Shaping an antibody against a DjlA N-terminal domain protein

The starting design is an antibody Fv that sits across a mostly helical face of its target, a co-chaperone DjlA N-terminal domain-containing protein from Alteromonadaceae. Every structure and every effect on binding described here is a computed prediction, not a measurement.

Target sequence: MKFDLFLKSMDMGHCHDQKQREALFDLVLFLIVADGVITEQESEFMHKWLDTIEWNADLSKEEYYTTTLIKCYAAIKTDTVEDYLTHRAKLLIDEDMKQQAMQLVRDVAIADDELDAAEQQAIDLLSELLEK

Starting design: VH: EVQLQESGPSLVKPSQTLSLTCSVTGDWSRILLYSWIRKFPGNKLEYMGYITNFGITIYHPSLKSRISITRDTSKNQYYLQLNSVTTEDTATYYCASFPVPVWGAGTTVTVSS VL: DIVLTQSPATLSVTPGDSVSLSCRASQSVENFLHWYQQKSHESPRLLIKYASILQSGIPSRFSGSGSGTDFTLSINSVETEDFGMYFCQQIYSVLFTFGGGTKLEIK

The two are predicted to dock like this:
């Protein structure tokens, strides 16, 4: 599955900056929902992630997850994906966080599942943004 | 294509538990939120709450002490339990999905002695 | 809770009239606002999503505008099939809420 490699390669909770944790979370969720399908494996991944990450915000992890699902879908339907992804990617200022995001992009890009247009657009944009 | 259909009792006595089932047919794999919504006499809508595709629940604060939304993926069903009902819970109950905004036909539940 | 206030509560018109329905939010919901139509004995029907995007299969006489706190549903040249209830819904917060509704009725 496209996220099995990402899960094996990622330390989901080592970043101390809440805004960067939120930004990475947003990117992962966007790629999960980009084709409108959430698999059992993707659900298990999100459950493990929610259990392991440090969280210091007014919204609970669960509330943030739900809000982000809605926003990701909205970005697709309103054709604002570039603005959304650009904003979230630019919040990743620590090299460790950028490397985790690049690993996400690589793992999705080499997955044997067929990518839809929204996923391909996201991968292309994120590759460009994160290599700077 | 997704279709939703409510089933359950049409009459419930005060203080009892209202239990409703939503049966989902078609490609439910694209549903992110599994919702219950009700319409009161007088045409007011209330979003009661939802369960996400991996089990997170969000409930209206006024219902939080007595509502439960659960899901059985093996049966393609999800459920509403509303405990300790009163006549103020008389309404038409809808199941609904997000982001594909499909609504069931609705089932009217009357709470009376 | 984000409160949505719809006005007017009732709007009486003749077929062929053009109308506007208002929805005001108690705080900004950006463009995360939907409009629904509900006719008697039917389920709600999505008309407009994300403030201004016409749902597939909905006649082009329906349109939506606004952002933030002030939203408008417009119906150009009302037809007899358009009479019924209209609701706005915000999906900005995790706790979704509906407006109180506007009844569109024949004069």

Binder residues are marked HC (heavy chain) or LC (light chain), and unmarked residues belong to the target. Numbering runs sequentially along each chain and follows no antibody scheme.

CDR-H1 lies against a target loop at Val37 and Ile38, while CDR-H2 reaches the helical surface around Ser43, Met46, Tyr65 and Thr66. HC Phe98, LC Phe32, LC Ile91 and LC Phe96 gather around Ile70. Farther along, HC Pro99 rests on Tyr73, and LC Tyr50 covers Ala74, Lys77 and Thr78. Each new design is made from, and compared with, the best so far, called the incumbent.

1. The first design has isoleucine in place of HC Phe54, a CDR-H2 residue lying against Ser43, Met46 and Tyr65. Predicted affinity rises, and this design becomes the incumbent. Isoleucine meets the same target residues, so the contacts alone do not explain the gain. A smaller aliphatic side chain may fit this spot more comfortably than a broad, rigid ring.

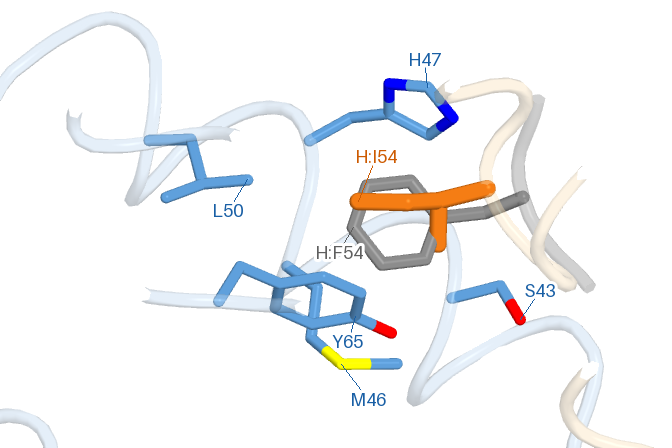
Isoleucine in place of HC Phe54 near Ser43, Met46, His47 and Tyr65, with the old side chain gray, the new one orange and target residues blue. Only one of the repeated predictions is pictured each time, with dashes for its possible hydrogen bonds; a bond that most other predictions lack is treated as absent in the text.

2. Asparagine goes in place of LC Tyr92, which lies in CDR-L3 and has no consistent contact with the target. Predicted affinity holds level, and the incumbent stays. Asparagine makes no lasting contact either, which is probably why exchanging a ring for a small amide matters so little.

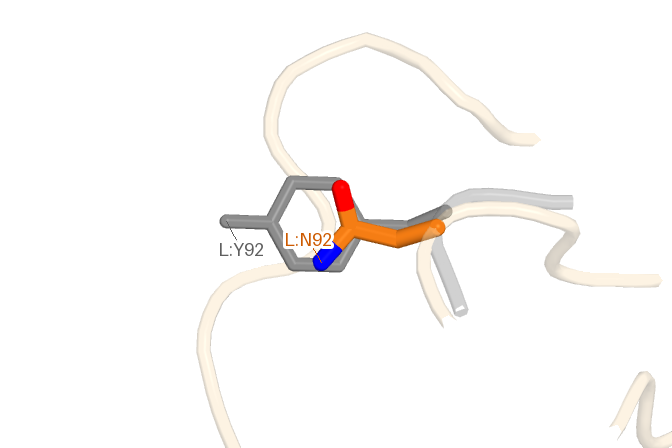
Asparagine in place of LC Tyr92, with no target residue near enough to be drawn.

3. This design combines tyrosine in place of HC Thr52 with tyrosine in place of HC Phe98. The threonine, in CDR-H2, grazes Tyr65 and Thr66, and the phenylalanine, in CDR-H3, leans on Ile70. Predicted affinity falls steeply, and both mutations are dropped. The antibody can no longer be placed reliably, so its new contacts are unknown. A large ring may crowd HC position 52, or a hydroxyl may be costly to bury beside Ile70, but the two effects cannot be separated.

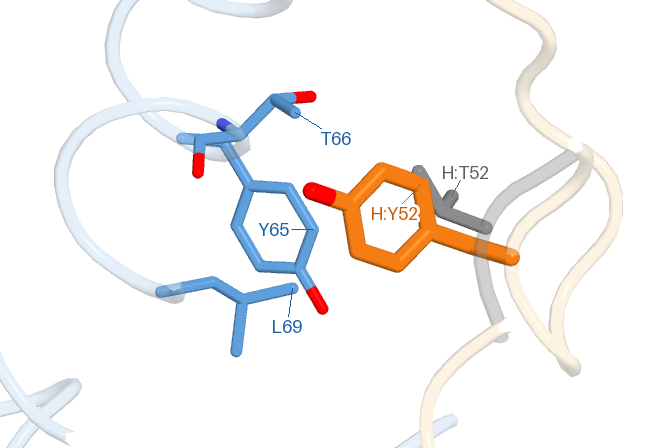
Tyrosine in place of HC Thr52, laid onto the earlier design's pose beside Tyr65, Thr66 and Leu69.

4. In CDR-H1, leucine is tried in place of HC Ser29, whose backbone forms a hydrogen bond with the backbone of Ile38. There is little change in predicted affinity, so serine remains. Leucine preserves the bond and adds nonpolar contact with Val37 and Ile38, but covering more of this loop appears to bring no net benefit.

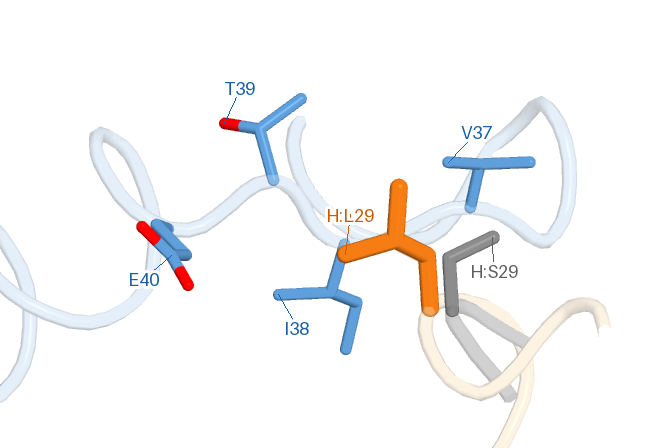
Leucine in place of HC Ser29, beside Val37, Ile38, Thr39 and Glu40.

5. The next design puts tyrosine in place of HC Ser29, the backbone partner of Ile38. Predicted affinity is about the same, and the mutation is not kept. The bond survives and the ring settles against Val37, while HC Arg30 loses touch with Gly36. A bond between backbones needs no particular side chain, which may explain the tolerance here.

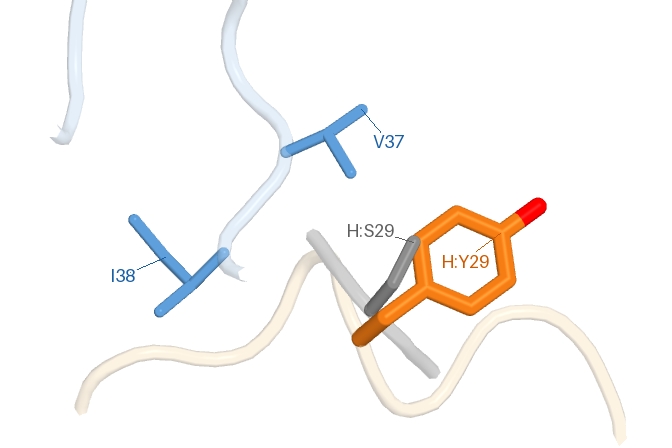
Tyrosine in place of HC Ser29, beside Val37 and Ile38.

6. Arginine in place of HC Ser29 comes together with leucine in place of LC Ile91. The serine bonds to Ile38 through its backbone, and the isoleucine, in CDR-L3, only skims Ile70 in the incumbent. Predicted affinity rises, and both mutations carry forward. Arginine retains the backbone bond and lies along Val37, and leucine sits more fully against Ile70, although LC Tyr50 leaves Thr78 and LC Val94 leaves Thr67. Leucine branches farther from the backbone than isoleucine and may match Ile70 better, while arginine's long stem may suit the valine. Neither mutation is tested alone, so the gain belongs to the pair.

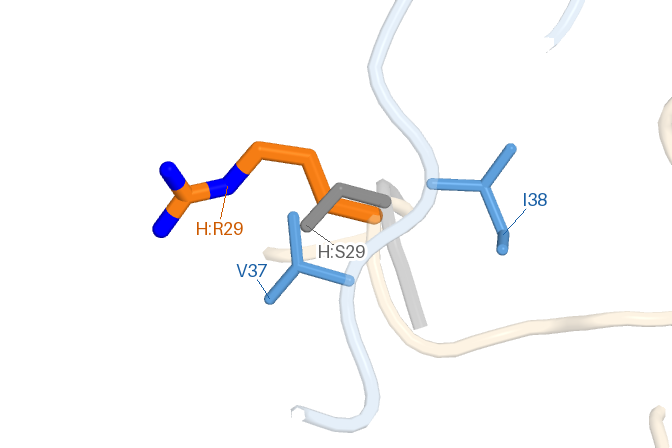
Arginine in place of HC Ser29, beside Val37 and Ile38.

7. Methionine stands in place of HC Ile58, a CDR-H2 residue that just brushes Glu63. Predicted affinity hardly moves, leaving the incumbent as it is. Methionine's contact with Glu63 is equally faint, suggesting a peripheral position. Elsewhere HC Tyr50 gains a hydrogen bond to Thr66 and HC Phe98 reaches Tyr73, without evident benefit.

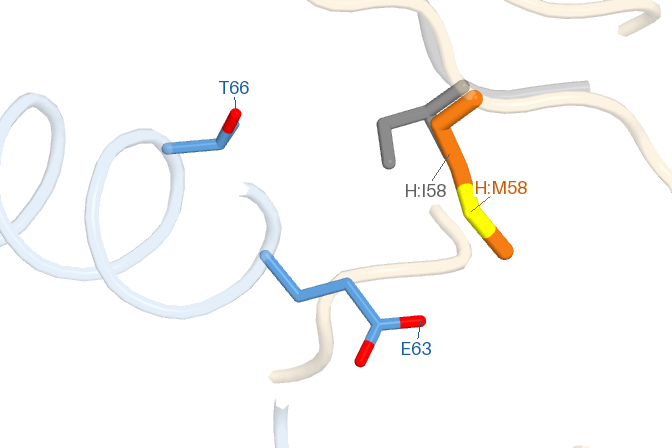
Methionine in place of HC Ile58, near Glu63 and Thr66.

8. This design has glutamate in place of HC Ile54, which now nestles among Ser43, Met46, His47 and Tyr65 and makes a backbone hydrogen bond to His47. The result is a large fall in predicted affinity, and isoleucine stays. The antibody adopts a different pose, in which glutamate forms salt bridges with Lys71 and Arg88, touches Tyr84 and His87, and lies near the like charge of Asp26. Burying a carboxylate at the original, largely nonpolar site is probably too costly, and the salt bridges found elsewhere do not compensate.

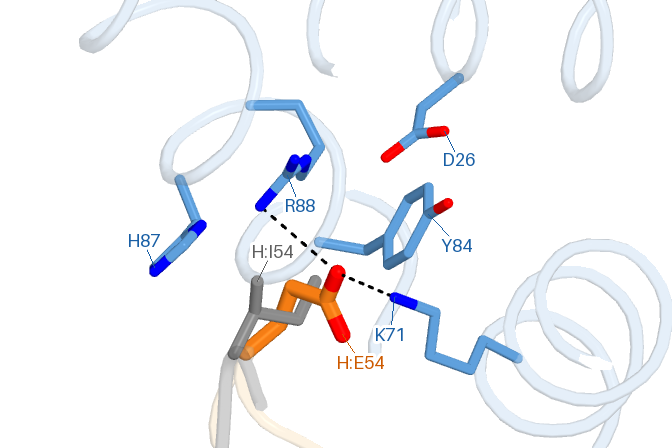
Glutamate in place of HC Ile54, with the old binder laid onto the new pose near Asp26, Lys71, Tyr84, His87 and Arg88.

9. Threonine is put in place of HC Tyr50, whose ring extends from CDR-H2 onto Thr66. Predicted affinity is essentially unchanged, and tyrosine is retained. Threonine has no stable contact of its own, but HC Leu33 now meets Thr66 and Ile70, and HC Thr52 meets Thr66. Meanwhile Ile38 loses its bond to HC Arg29 and its contact with HC Leu32, and HC Phe98 leaves Ile70. These gains and losses seem to cancel.

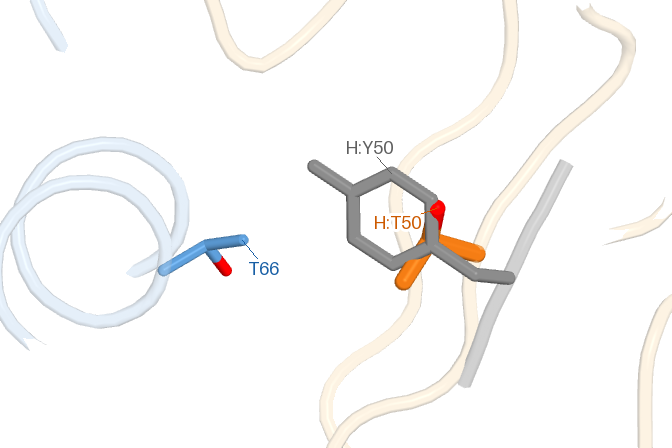
Threonine in place of HC Tyr50, near Thr66.

10. In CDR-H3, phenylalanine goes in place of HC Pro99, which rests on Tyr73. The design matches the incumbent in predicted affinity and does not replace it. Phenylalanine touches Leu69 as well as Tyr73, with a backbone hydrogen bond to the latter. LC Tyr50 regains Thr78 and LC Val94 regains Thr67, while LC Phe32 loses Lys71. The contacts do not explain why this fuller interface fares no better.

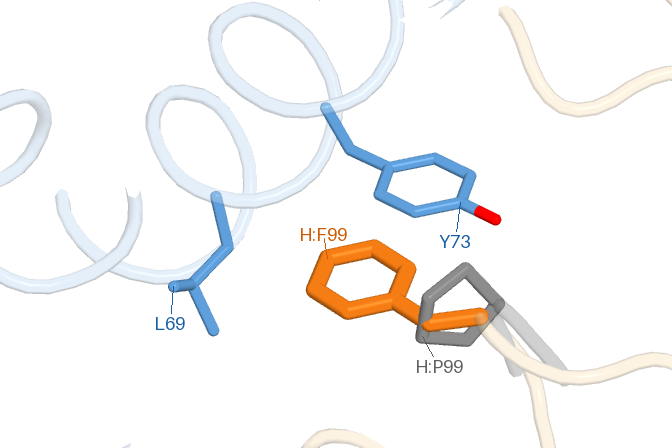
Phenylalanine in place of HC Pro99, beside Leu69 and Tyr73.

11. Asparagine is tried in place of HC Tyr50, removing the ring that covers Thr66. Predicted affinity stays level, and the incumbent stands. Asparagine only grazes Thr66, and HC Leu33 and HC Thr52 close in as they do with threonine. The same CDR-H1 contacts with Ile38 disappear, and HC Ile54 parts from Met46. Neighbors appear able to make up for the missing ring, at some cost elsewhere.

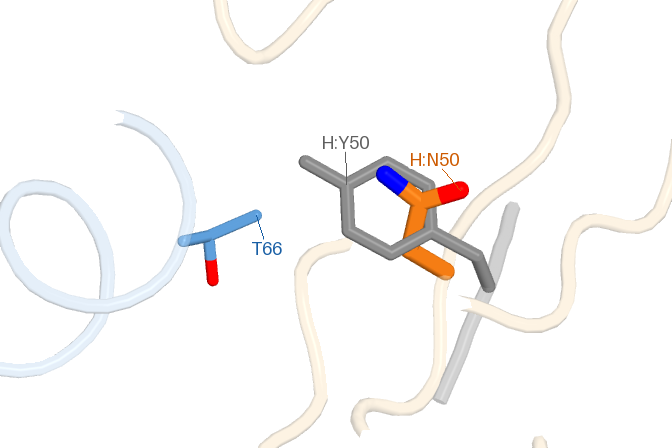
Asparagine in place of HC Tyr50, near Thr66.

12. This design carries alanine in place of HC Leu32, a CDR-H1 residue in contact with Ile38 and Leu69. Predicted affinity rises, making this the new incumbent. Alanine lies against Leu69 and Tyr73, HC Asn53 gains a hydrogen bond to Ser43, and LC Tyr50 returns to Thr78. HC Phe98 shifts from Ile70 to Tyr73, and HC Ile54 gives up its backbone bond to His47. Such widespread changes suggest that trimming the side chain to a methyl group lets the antibody settle into a better fit.

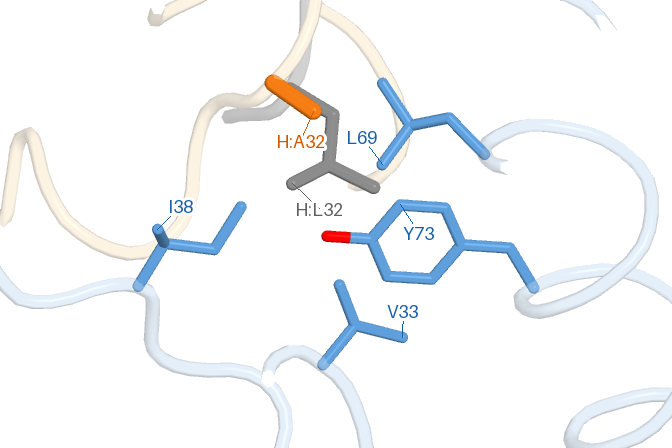
Alanine in place of HC Leu32, among Val33, Ile38, Leu69 and Tyr73.

13. Leucine goes in place of HC Arg30, which lies against Val37 from CDR-H1. No real change in predicted affinity follows, and arginine stays. Leucine makes only glancing contact with Gly36 and Val37, while HC Arg29 spreads onto Ile38. The positive charge at HC position 30 seems dispensable.

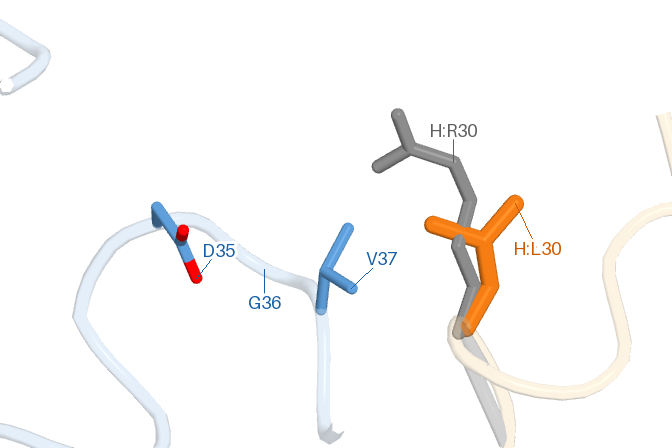
Leucine in place of HC Arg30, beside Asp35, Gly36 and Val37.

14. The mutation here is leucine in place of HC Ile54, currently touching Ser43, His47 and Tyr65. Predicted affinity holds steady, so isoleucine is kept. Leucine meets the same residues and also reaches Met46. Taken with phenylalanine and glutamate, this suggests a site that prefers a medium aliphatic side chain, wherever it branches.

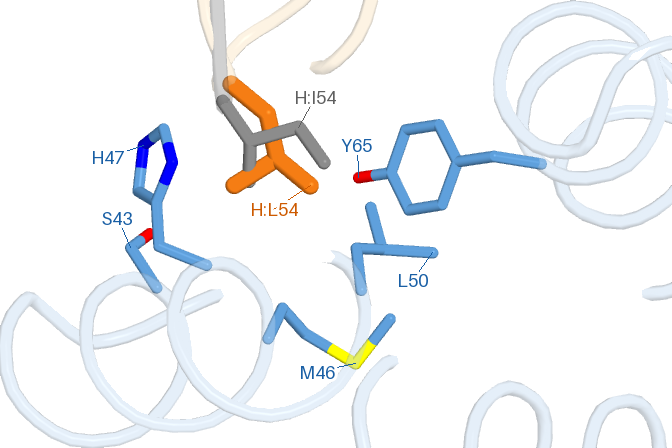
Leucine in place of HC Ile54, among Ser43, Met46, His47, Leu50 and Tyr65.

15. Lysine in place of HC Arg30 is paired with lysine in place of HC Asn53. The arginine contacts Val37, and the asparagine, in CDR-H2, forms hydrogen bonds with Ser43 and Tyr65. Predicted affinity is much as before, and neither mutation is adopted. HC Lys30 skims Gly36 and Val37, while HC Lys53 loses the hydrogen bonds and lies on Ile38. Its hydrocarbon stem may offset that loss, though the pairing hides each mutation's own effect.

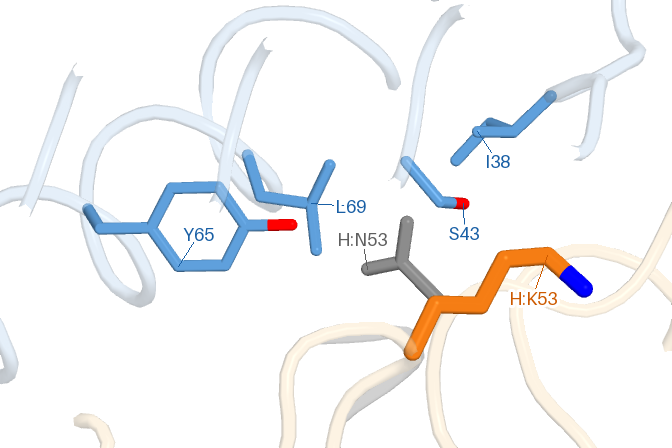
Lysine in place of HC Asn53, near Ile38, Ser43, Tyr65 and Leu69.

16. Proline is put in place of HC Ala32, which sits against Leu69 and Tyr73. Predicted affinity falls, and alanine remains. Proline touches the same residues, but HC Asn53 loses its bond to Ser43 and LC Leu91 comes off Ile70. In exchange, HC Arg30 bonds to the backbone of Asp35 and meets Gly36, HC Phe98 regains Ile70, and LC Lys49 moves away from the like charge of Lys77. Proline restricts the backbone and lacks an amide hydrogen, so it may bend CDR-H1 in a way that disturbs the wider fit.

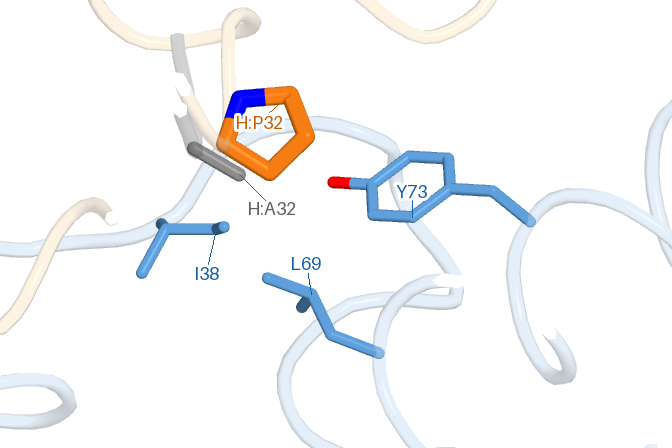
Proline in place of HC Ala32, near Ile38, Leu69 and Tyr73.

The best design overall is design 12, which differs from the start by HC Arg29, HC Ala32, HC Ile54 and LC Leu91. Its predicted affinity is far above that of the starting design, and its interface is modelled with confidence.

Final design: VH: EVQLQESGPSLVKPSQTLSLTCSVTGDWRRIALYSWIRKFPGNKLEYMGYITNIGITIYHPSLKSRISITRDTSKNQYYLQLNSVTTEDTATYYCASFPVPVWGAGTTVTVSS VL: DIVLTQSPATLSVTPGDSVSLSCRASQSVENFLHWYQQKSHESPRLLIKYASILQSGIPSRFSGSGSGTDFTLSINSVETEDFGMYFCQQLYSVLFTFGGGTKLEIK

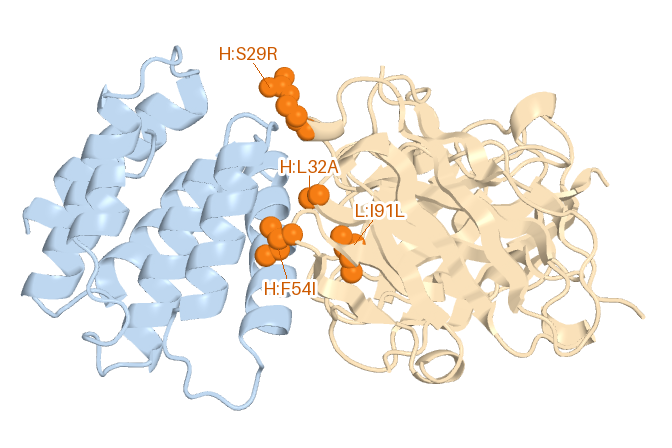
The whole final complex, with the target pale blue, the binder pale orange and the side chains that differ from the start shown as orange spheres.

Against this target, the predictions favor nonpolar side chains of well-matched size: isoleucine or leucine at HC position 54, facing Ser43, His47 and Tyr65, and a small alanine at HC position 32, facing Leu69 and Tyr73. They also favor LC Leu91 and HC Arg29 as a pair, the first joining LC Phe32 and LC Phe96 around Ile70, the second lying along Val37 with a backbone bond to Ile38. HC Phe98 and HC Pro99 on Tyr73, and LC Tyr50 around Lys77, extend the interface. HC positions 30, 50, 58 and 99 and LC position 92 tolerate the replacements tried without gaining from them.

The predictions argue against a negative charge at HC position 54, proline at HC position 32, and tyrosines at HC positions 52 and 98 together. They favor a comfortable fit against the target's helices over added bulk or extra contacts alone.